Mutating a minibinder against a bacterial VOC domain-containing protein

Target sequence: MDVQAYVACTTKNSESARRSLPETSNQSFNCSESIQMKVIHLAIATNEIEKSVRDYTERLGVEQSIVVPDEYALWRTEQINLSIRQDASCNPGELRHLGFEDSNAKAFTASKDVNGILWESFNAEQQAEEINKAWPNANYQPSEAG

Starting binder sequence: MSEEEKEEKVEKLLKKFDKEELKDFFNENPEAIMEMLEYIQYYIENKPLSEEDKEKLEEIMNFIRKEFLV

Structure prediction before any mutation:
């Protein structure tokens, strides 16, 4: 894991704001809270969920955020929110929907794009809430993305 | 959807839960997915229902979540 460090990054405060206030020079002070991150959500269907869980865990290099045996799995990384759903009648790998995990989402929403693809928008807690409503024994609480 | 349209849909689903018809409806009206989940929950909490009908609506909400969300 990399650290990191030089956050001197400094993109921090705008220069005009700093001119009128005492300087706060610190590393990412407030920087991470003002940076808004959207992570693409990809949801696919599989008829081989146990094999898929092993394959995608290896490909993504992180552990699953939640596995619902025989039904569902989710990985959350800094780059992708990938979910898979067991569906015996699917064409394996078919797209169920796209979306964004967006820390600023106000509500879980869904809409259709011009090509008929469903897009969802949610924050991590909203996604967990819907997972736990669908599978009440999952007891999933999201953590930081891997 | 208007409240009347949502109520009519709930009452139709209680008479017959047709999964394919419901999937077709939400494929044409994806914004209604969350609206109907919210309305079904409101209906369970505010309308007189038998225990059988409550269970049926909970099954319908579960189907919608598993089919379309997350």
């Amino acid at each position: 894991m990399d650290v990191q460090a030089y956050v001197a990054c400094t993109t921090k405060n705008s220069e005009s704001a700093r001119r009128s206030l005492p300087e706060t020079s610190n590393q990412s002070f407030n920087c991470s809270e003002s940076i808004q991150m959207k992570v693409i959500h990809l949801a696919i269907a599989t008829n081989e969920i146990e094999k898929s869980v092993r394959d995608y865990t290896e490909r993504l290099g992180v552990e699953q955020s939640i596995v619902v045996p025989d039904e569902y799995a989710l990985w959350r990384t800094e780059q992708i929110n990938l979910s898979i759903r067991q569906d015996a009648s699917c064409n394996p790998g078919e797209l169920r929907h796209l979306g964004f995990e967006d820390s600023n989402a106000k509500a879980f929403t869904a809409s259709k794009d011009v090509n008929g693809i469903l897009w969802e928008s949610f924050n991590a807690e909203q996604q967990a809430e819907e997972i736990n409503k669908a599978w009440p024994n999952a007891n999933y609480q999201p953590s930081e993305a891997g | 959807m208007s409240e009347e349209e949502k109520e009519e849909k709930v009452e139709k689903l209680l008479k017959k839960f047709d999964k394919e018809e419901l999937k077709d409806f939400f494929n044409e009206n994806p914004e209604a997915i969350m609206e109907m989940l919210e309305y079904i929950q409101y209906y369970i909490e505010n309308k007189p229902l038998s225990e059988e009908d409550k269970e049926k609506l909970e099954e319908i909400m579960n189907f919608i979540r598993k089919e379309f969300l997350v």

All structures and outcomes here are computed, with each mutation judged by how a modelled complex responds rather than by experiment.

1. Glu31His + Arg65His + Lys66Arg + Leu69Ser. In the starting binder, Glu31 grazes target Ala110, Arg65 forms a salt bridge with target Glu130, Lys66 rests on target Ala134 and Trp135, and Leu69 lies against target Phe108 and Glu130. The variant comes out far behind in the prediction, so the start remains the working design. His65 and Ser69 both hydrogen-bond to target Glu130, while Arg66 sits near the like charge of target Arg85. Losing the salt bridge and a nonpolar side chain may both matter, but the mutations cannot be separated.

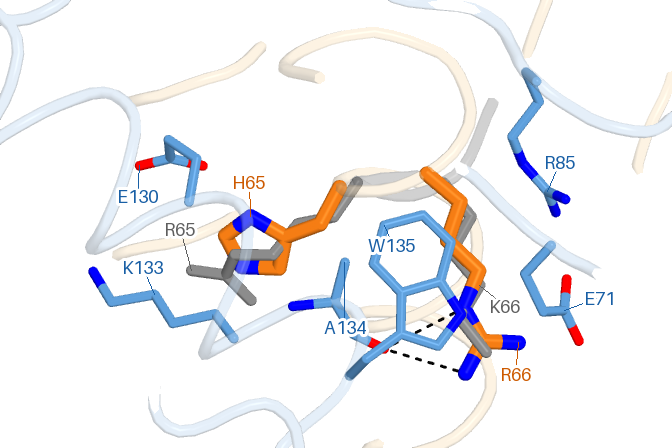
Lys66Arg and Arg65His near target Arg85, Glu130 and Trp135, with old side chains gray, new ones orange and target residues blue. Dashes in these pictures mark polar contacts in a single prediction; the text goes by what most predictions agree on, which may be fewer bonds.

2. Glu55Lys. Binder Glu55, in the fourth helix, has no lasting contact with the target. Predicted binding is essentially unchanged, and the mutation is not kept. Lys55 makes no steady contact either, which probably explains why reversing the charge matters so little.

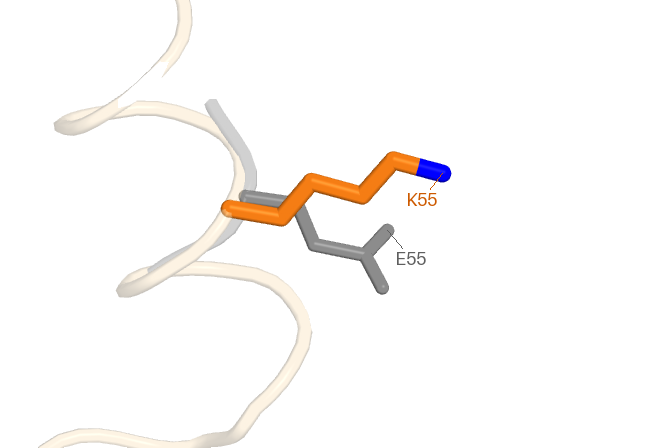
Glu55Lys, with no target residue close enough to draw.

3. Glu67Tyr + Phe68Met + Leu69Ile. Binder Glu67 and Phe68 make backbone hydrogen bonds to target Arg96 and His97, respectively. Phe68 also leans on target Leu118, and Leu69 on target Phe108. The set is predicted to weaken binding and is dropped. Tyr67 and Met68 only brush the target, and although Ile69 keeps its packing, binder Val70 loses hydrogen bonds to target Ser83 and Glu120. The binder's tail seems to settle differently.

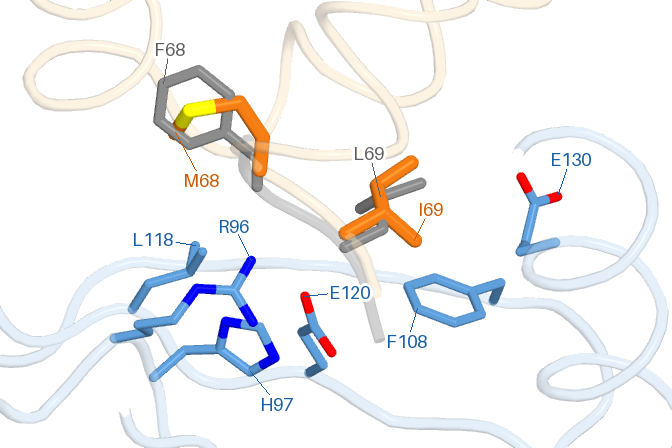
Leu69Ile and Phe68Met near target His97, Phe108 and Leu118.

4. Lys66Val + Phe68His + Leu69Gln. The original side chains cover target Ala134 and Trp135, Leu118, and Phe108, respectively. This variant falls far behind in the prediction and is discarded. The model cannot place it reliably, so its contacts are unknown. Shortening one side chain and making two others polar may remove too much nonpolar contact.

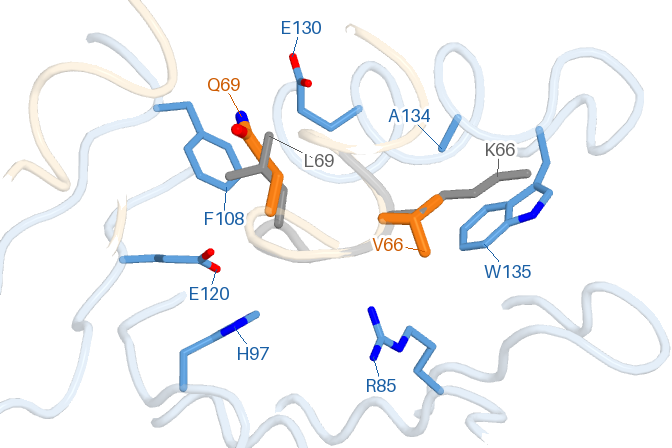
Lys66Val and Leu69Gln near target Phe108, Glu130 and Trp135.

5. Pro30Tyr. Binder Pro30, in the third helix, sits against target Ser111 and Lys112. Tyrosine is predicted to weaken binding, so proline stays. Tyr30 touches the same two residues, and the small contact shifts elsewhere give no clear explanation. Proline's compact, rigid ring may simply suit this end of the helix.

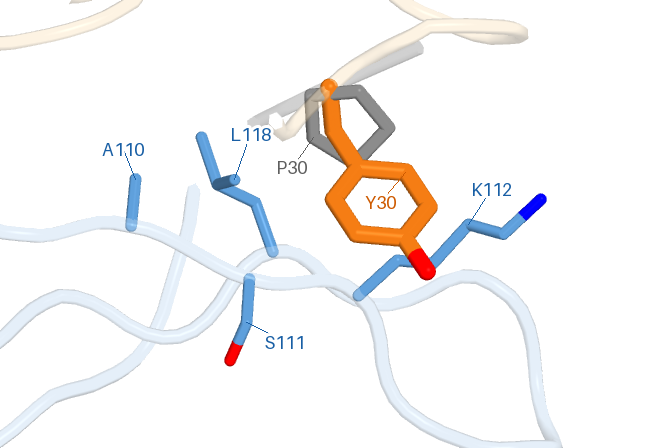
Pro30Tyr beside target Ser111 and Lys112.

6. Asn62Ile. Binder Asn62, in the fourth helix, hydrogen-bonds to the backbone of target Ala134. The variant comes out ahead in the prediction and becomes the working design. Ile62 only skims target Lys133 and Ala134, but binder Lys66 gains a salt bridge with target Glu71 and Val70 reaches target Trp135, while two backbone hydrogen bonds from the tail disappear. Both new contacts also arose in trial 5, so they hardly explain the gain. Isoleucine may help by favoring a helix more than asparagine does.

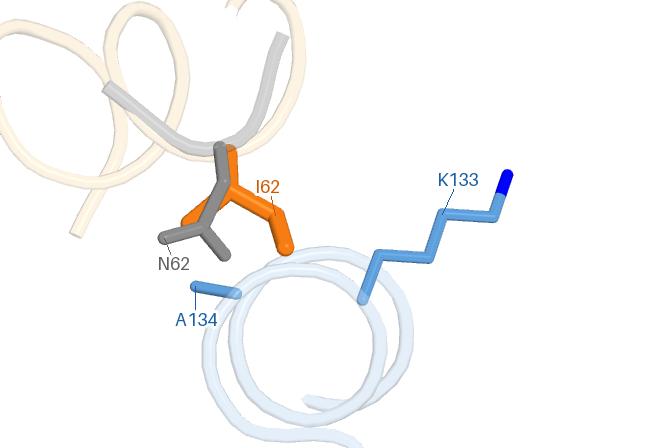
Asn62Ile beside target Lys133 and Ala134.

7. Glu28Gln + Arg65Lys + Glu67Ser + Val70Asn. Binder Glu28 lightly touches target Lys112, Arg65 pairs with target Glu130, and Glu67 bonds through its backbone to target Arg96. The terminal Val70 nestles among target Tyr72, Glu130, Ile131 and Trp135. Predicted binding weakens sharply, and none of these is kept. Lys65 retains the salt bridge but stops packing against target Lys133 and Ala134, while Asn70 no longer packs against target Glu130 or Trp135. Reduced packing and a polar amide in a largely nonpolar pocket are both plausible causes.

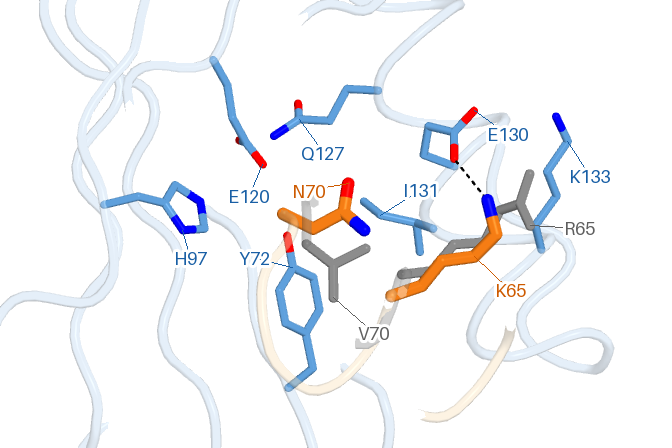
Val70Asn and Arg65Lys near target Tyr72, Glu130 and Ile131.

8. Leu69Tyr. Binder Leu69, in the terminal loop, contacts target Phe108 and Glu130. On its own, this mutation puts the design far behind in the prediction, and leucine is retained. Tyr69 reaches the same partners, but binder Met34 comes away from target Phe108, and binder Phe68 from target Leu118. The larger ring probably displaces its neighbors.

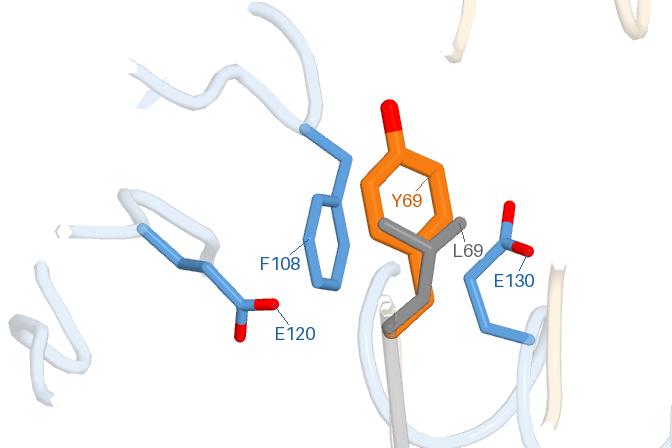
Leu69Tyr near target Phe108, Glu120 and Glu130.

9. Glu28Gln + Arg65Gln + Glu67Pro. These binder positions supply a light touch on target Lys112, the salt bridge to target Glu130 and a backbone bond to target Arg96. The combination is predicted to weaken binding greatly and is set aside. No dependable docked arrangement emerges. Glutamine cannot form a salt bridge and proline may distort the fourth helix, so either could be responsible.

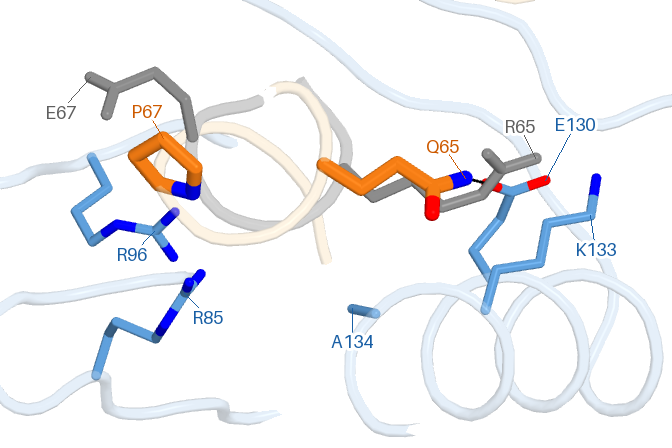
Arg65Gln and Glu67Pro near target Arg96, Glu130 and Lys133.

10. Arg65Leu. Besides pairing with target Glu130, binder Arg65 lies along target Lys133 and Ala134, despite sharing the lysine's positive charge. Leucine comes out far behind in the prediction, so arginine stays. Leu65 packs against all three residues but offers no charge, and several other binder contacts loosen. Nonpolar contact apparently cannot replace arginine's charged tip.

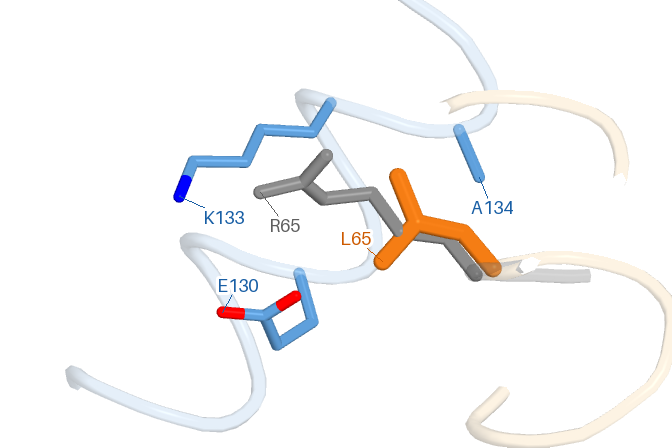
Arg65Leu beside target Glu130, Lys133 and Ala134.

11. Ser2Thr + Glu28Asp + Glu55Lys + Phe68Leu. Binder Ser2 and Glu55 have no steady partners, Glu28 grazes target Lys112, and Phe68 rests on target Leu118. The prediction comes out about level, leaving the working design as it is. Leu68 lightly touches target Arg96, His97, Leu118 and Glu120, and the other three new residues make no lasting contact. Position 68 seems not to require an aromatic ring.

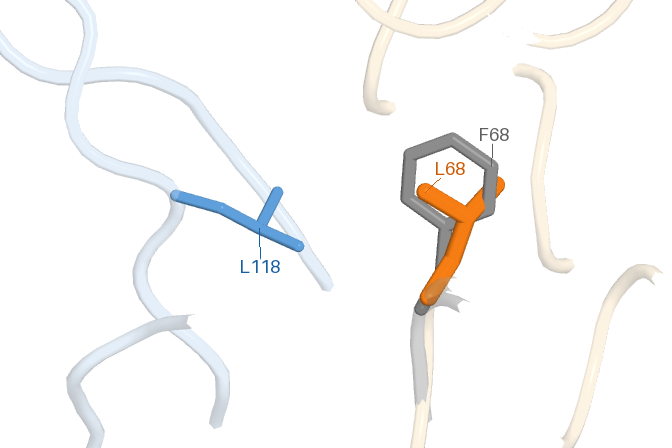
Phe68Leu beside target Leu118.

12. Glu28Tyr + Glu31Trp + Met34Val. The binder's two glutamates brush target Lys112 and Ala110, respectively, while Met34 packs against target Phe108. The variant comes out behind in the prediction and is not adopted. Neither aromatic ring finds a substantial contact, and Val34 scarcely reaches target Phe108. The shorter side chain may contribute, though it is not tested alone.

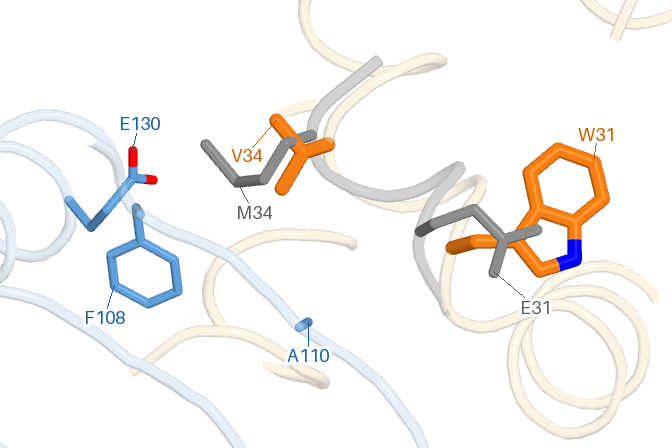
Met34Val and Glu31Trp near target Phe108 and Ala110.

13. Val70Lys. Binder Val70 sits among target Tyr72, Glu130, Ile131 and Trp135, with backbone bonds to target Tyr72 and Ser83. A large weakening of binding is predicted, and valine stays. Lys70 keeps those contacts and adds a backbone bond to target Glu120, but it forms no salt bridge, and binder Lys66 loses its own with target Glu71. Placing an unpaired charge among nonpolar side chains is probably costly.

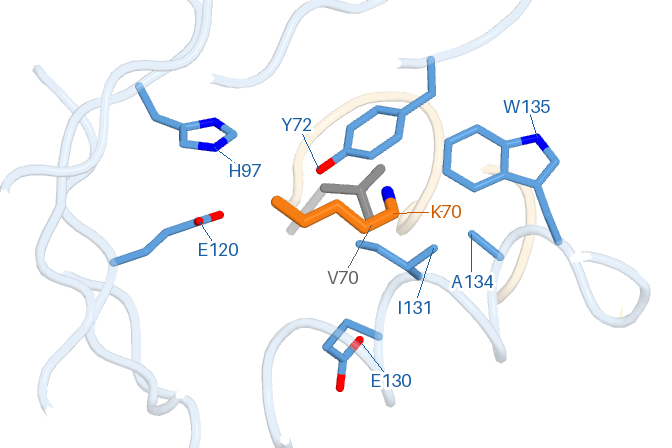
Val70Lys among target Tyr72, Glu130, Ile131 and Trp135.

14. Pro30Ile + Met34Ile + Arg65Lys + Phe68Ile. The original residues touch target Ser111 and Lys112, Phe108, Glu130, and Leu118, respectively. Together the mutations fall far behind in the prediction and are dropped. Ile30 shifts toward target Leu118, Ile34 still meets target Phe108, and Ile68 trades its packing for a backbone bond to target His97. As in trial 7, Lys65 keeps the salt bridge but leaves target Ala134. Charge alone may be insufficient there, although the other mutations cloud that inference.

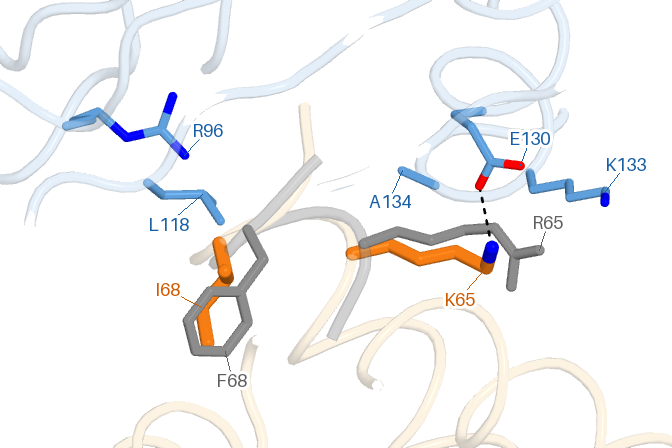
Arg65Lys and Phe68Ile near target Leu118, Glu130 and Ala134.

15. Glu38Asp + Ile40Met + Phe68Leu + Val70Phe. Binder Glu38 and Ile40, in the third helix, have no steady target contacts. Phe68 touches target Leu118, and Val70 occupies the pocket beside target Tyr72 and Trp135. This set is predicted to strengthen binding, and all four mutations enter the working design. Phe70 keeps valine's contacts and adds packing against target Ala134 and a backbone bond to target Glu120. Leu68 bonds through its backbone to target His97, while Asp38 and Met40 stay out of contact. Fuller occupation of the pocket is a plausible reason, but no variant isolates it.

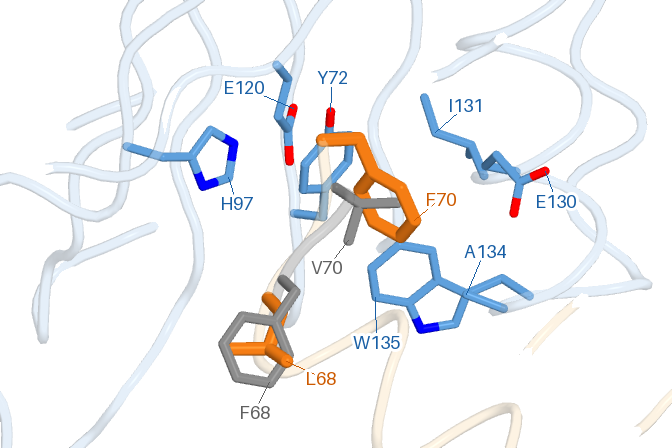
Val70Phe and Phe68Leu near target Tyr72, His97, Ile131 and Trp135.

16. Phe25Tyr + Asn27Leu + Ala32Lys. Of these residues in the binder's second and third helices, only Asn27 steadily contacts the target, through a backbone bond to its Lys112. The variant moves ahead in the prediction and becomes the working design. Leu27 merely brushes target Lys112, and Tyr25 and Lys32 find no lasting partner. However, binder Pro30 now also packs against target Ala110 and Leu118, and Leu69 regains contact with target Glu130. The benefit may be indirect, through better seating of the helices.

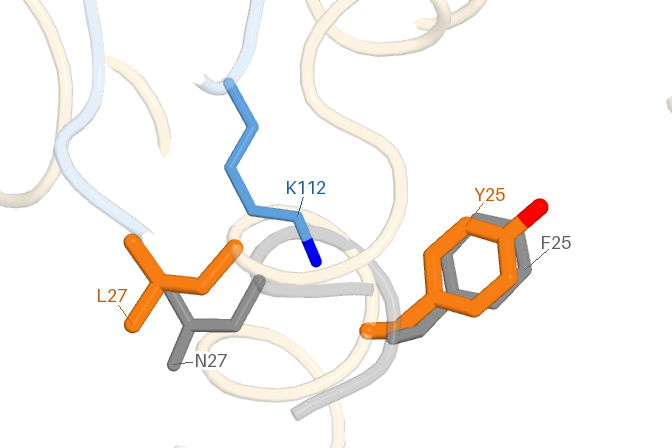
Asn27Leu and Phe25Tyr near target Lys112.

17. Ile33Phe + Ile62Val + Glu67Gln + Phe70Trp. Binder Ile33 grazes target Ala110, Ile62 skims target Lys133 and Ala134, Glu67 bonds to target Arg96, and Phe70 fills the terminal pocket. The set is predicted to weaken binding severely and is discarded. Val62 and Gln67 behave like their predecessors, but Trp70 trades target Trp135 for Phe108 and loses the backbone bond to target Tyr72. Phe33 presses on target Ala110, while binder Pro30 leaves that residue and Glu28 loses a salt bridge with target Lys112. Either enlarged side chain could be crowding the interface.

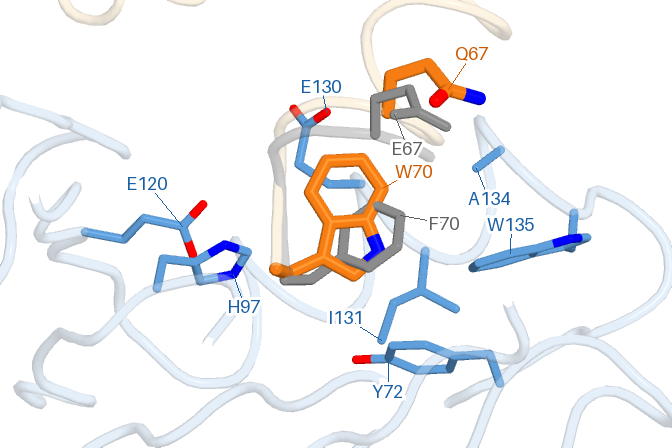
Phe70Trp and Glu67Gln near target Tyr72, His97 and Trp135.

18. Arg65Met. Binder Arg65 still pairs with target Glu130 and lies along target Lys133 and Ala134. Methionine lands far behind in the prediction and is not kept. Met65 preserves the packing against the latter two residues but loses the salt bridge, with no other contacts changing. This is the clearest sign that the charge pair matters.

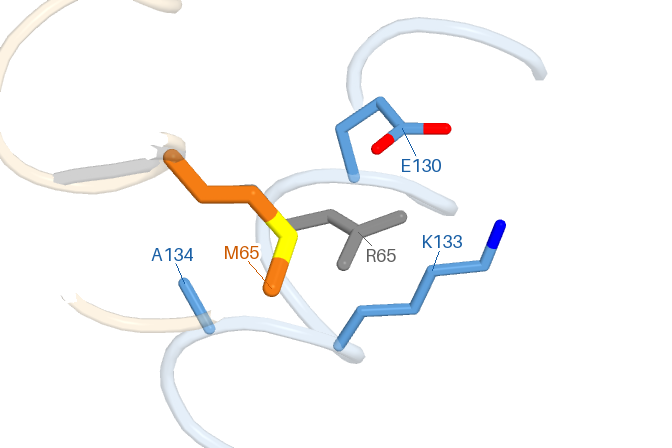
Arg65Met beside target Glu130, Lys133 and Ala134.

19. Leu68Lys. Binder Leu68 makes only light contact with target Arg96, His97, Leu118 and Glu120. Lysine is predicted to weaken binding drastically, so leucine stays. The variant has no reliable placement on the target, leaving the cause uncertain. A positive charge near target Arg96 and the nonpolar Leu118 may be poorly tolerated.

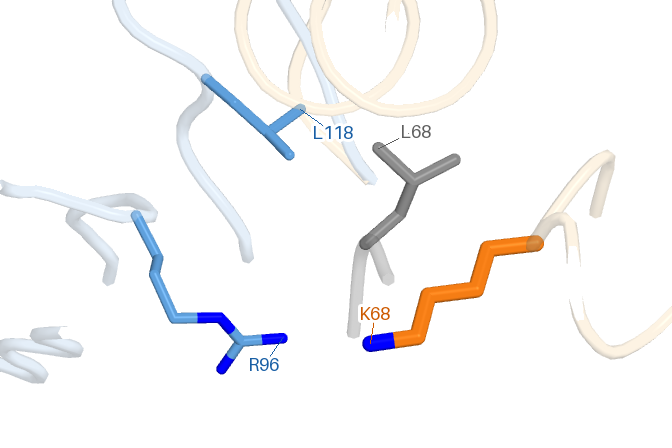
Leu68Lys laid onto the earlier design's pose, near target Arg96 and Leu118.

The best design overall is the one from trial 16, carrying Phe25Tyr + Asn27Leu + Ala32Lys + Glu38Asp + Ile40Met + Asn62Ile + Phe68Leu + Val70Phe. It comes out far ahead of the start in the prediction, with a confidently modelled interface.

Final binder sequence: MSEEEKEEKVEKLLKKFDKEELKDYFLENPEKIMEMLDYMQYYIENKPLSEEDKEKLEEIMIFIRKELLF

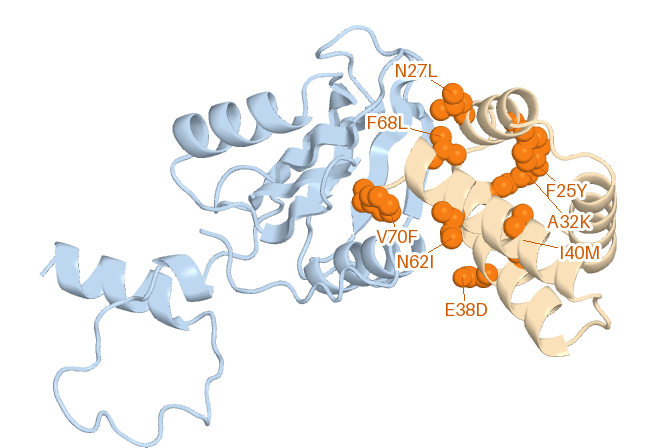
The final complex, with the target pale blue, the binder pale orange and side chains that differ from the start as orange spheres.

For this target, the predictions favor an interface carried by the binder's last six residues. Position 65 wants arginine, pairing with target Glu130 while lying along target Lys133 and Ala134. Lys66 covers target Ala134 and Trp135, and the backbone at 66 and 67 bonds to target Arg96. Position 68 accepts leucine or phenylalanine, and 69 prefers leucine against target Phe108. Position 70 suits a nonpolar side chain among target Tyr72, Ile131 and Trp135, with phenylalanine in the best design and its backbone bonded to target Tyr72, Ser83 and Glu120.

A second patch uses binder Pro30 against target residues 110 to 112 and Leu118, Met34 against target Phe108, and Glu28 paired with target Lys112. At the edge, binder position 62 favors isoleucine over asparagine. The predictions argue against uncharged replacements for Arg65, lysine at 68 or 70, and tyrosine at 30 or 69. Less certainly, since they appear only in combinations, they also disfavor lysine at 65, proline at 67, small polar residues at 69 or 70, and tryptophan at 70.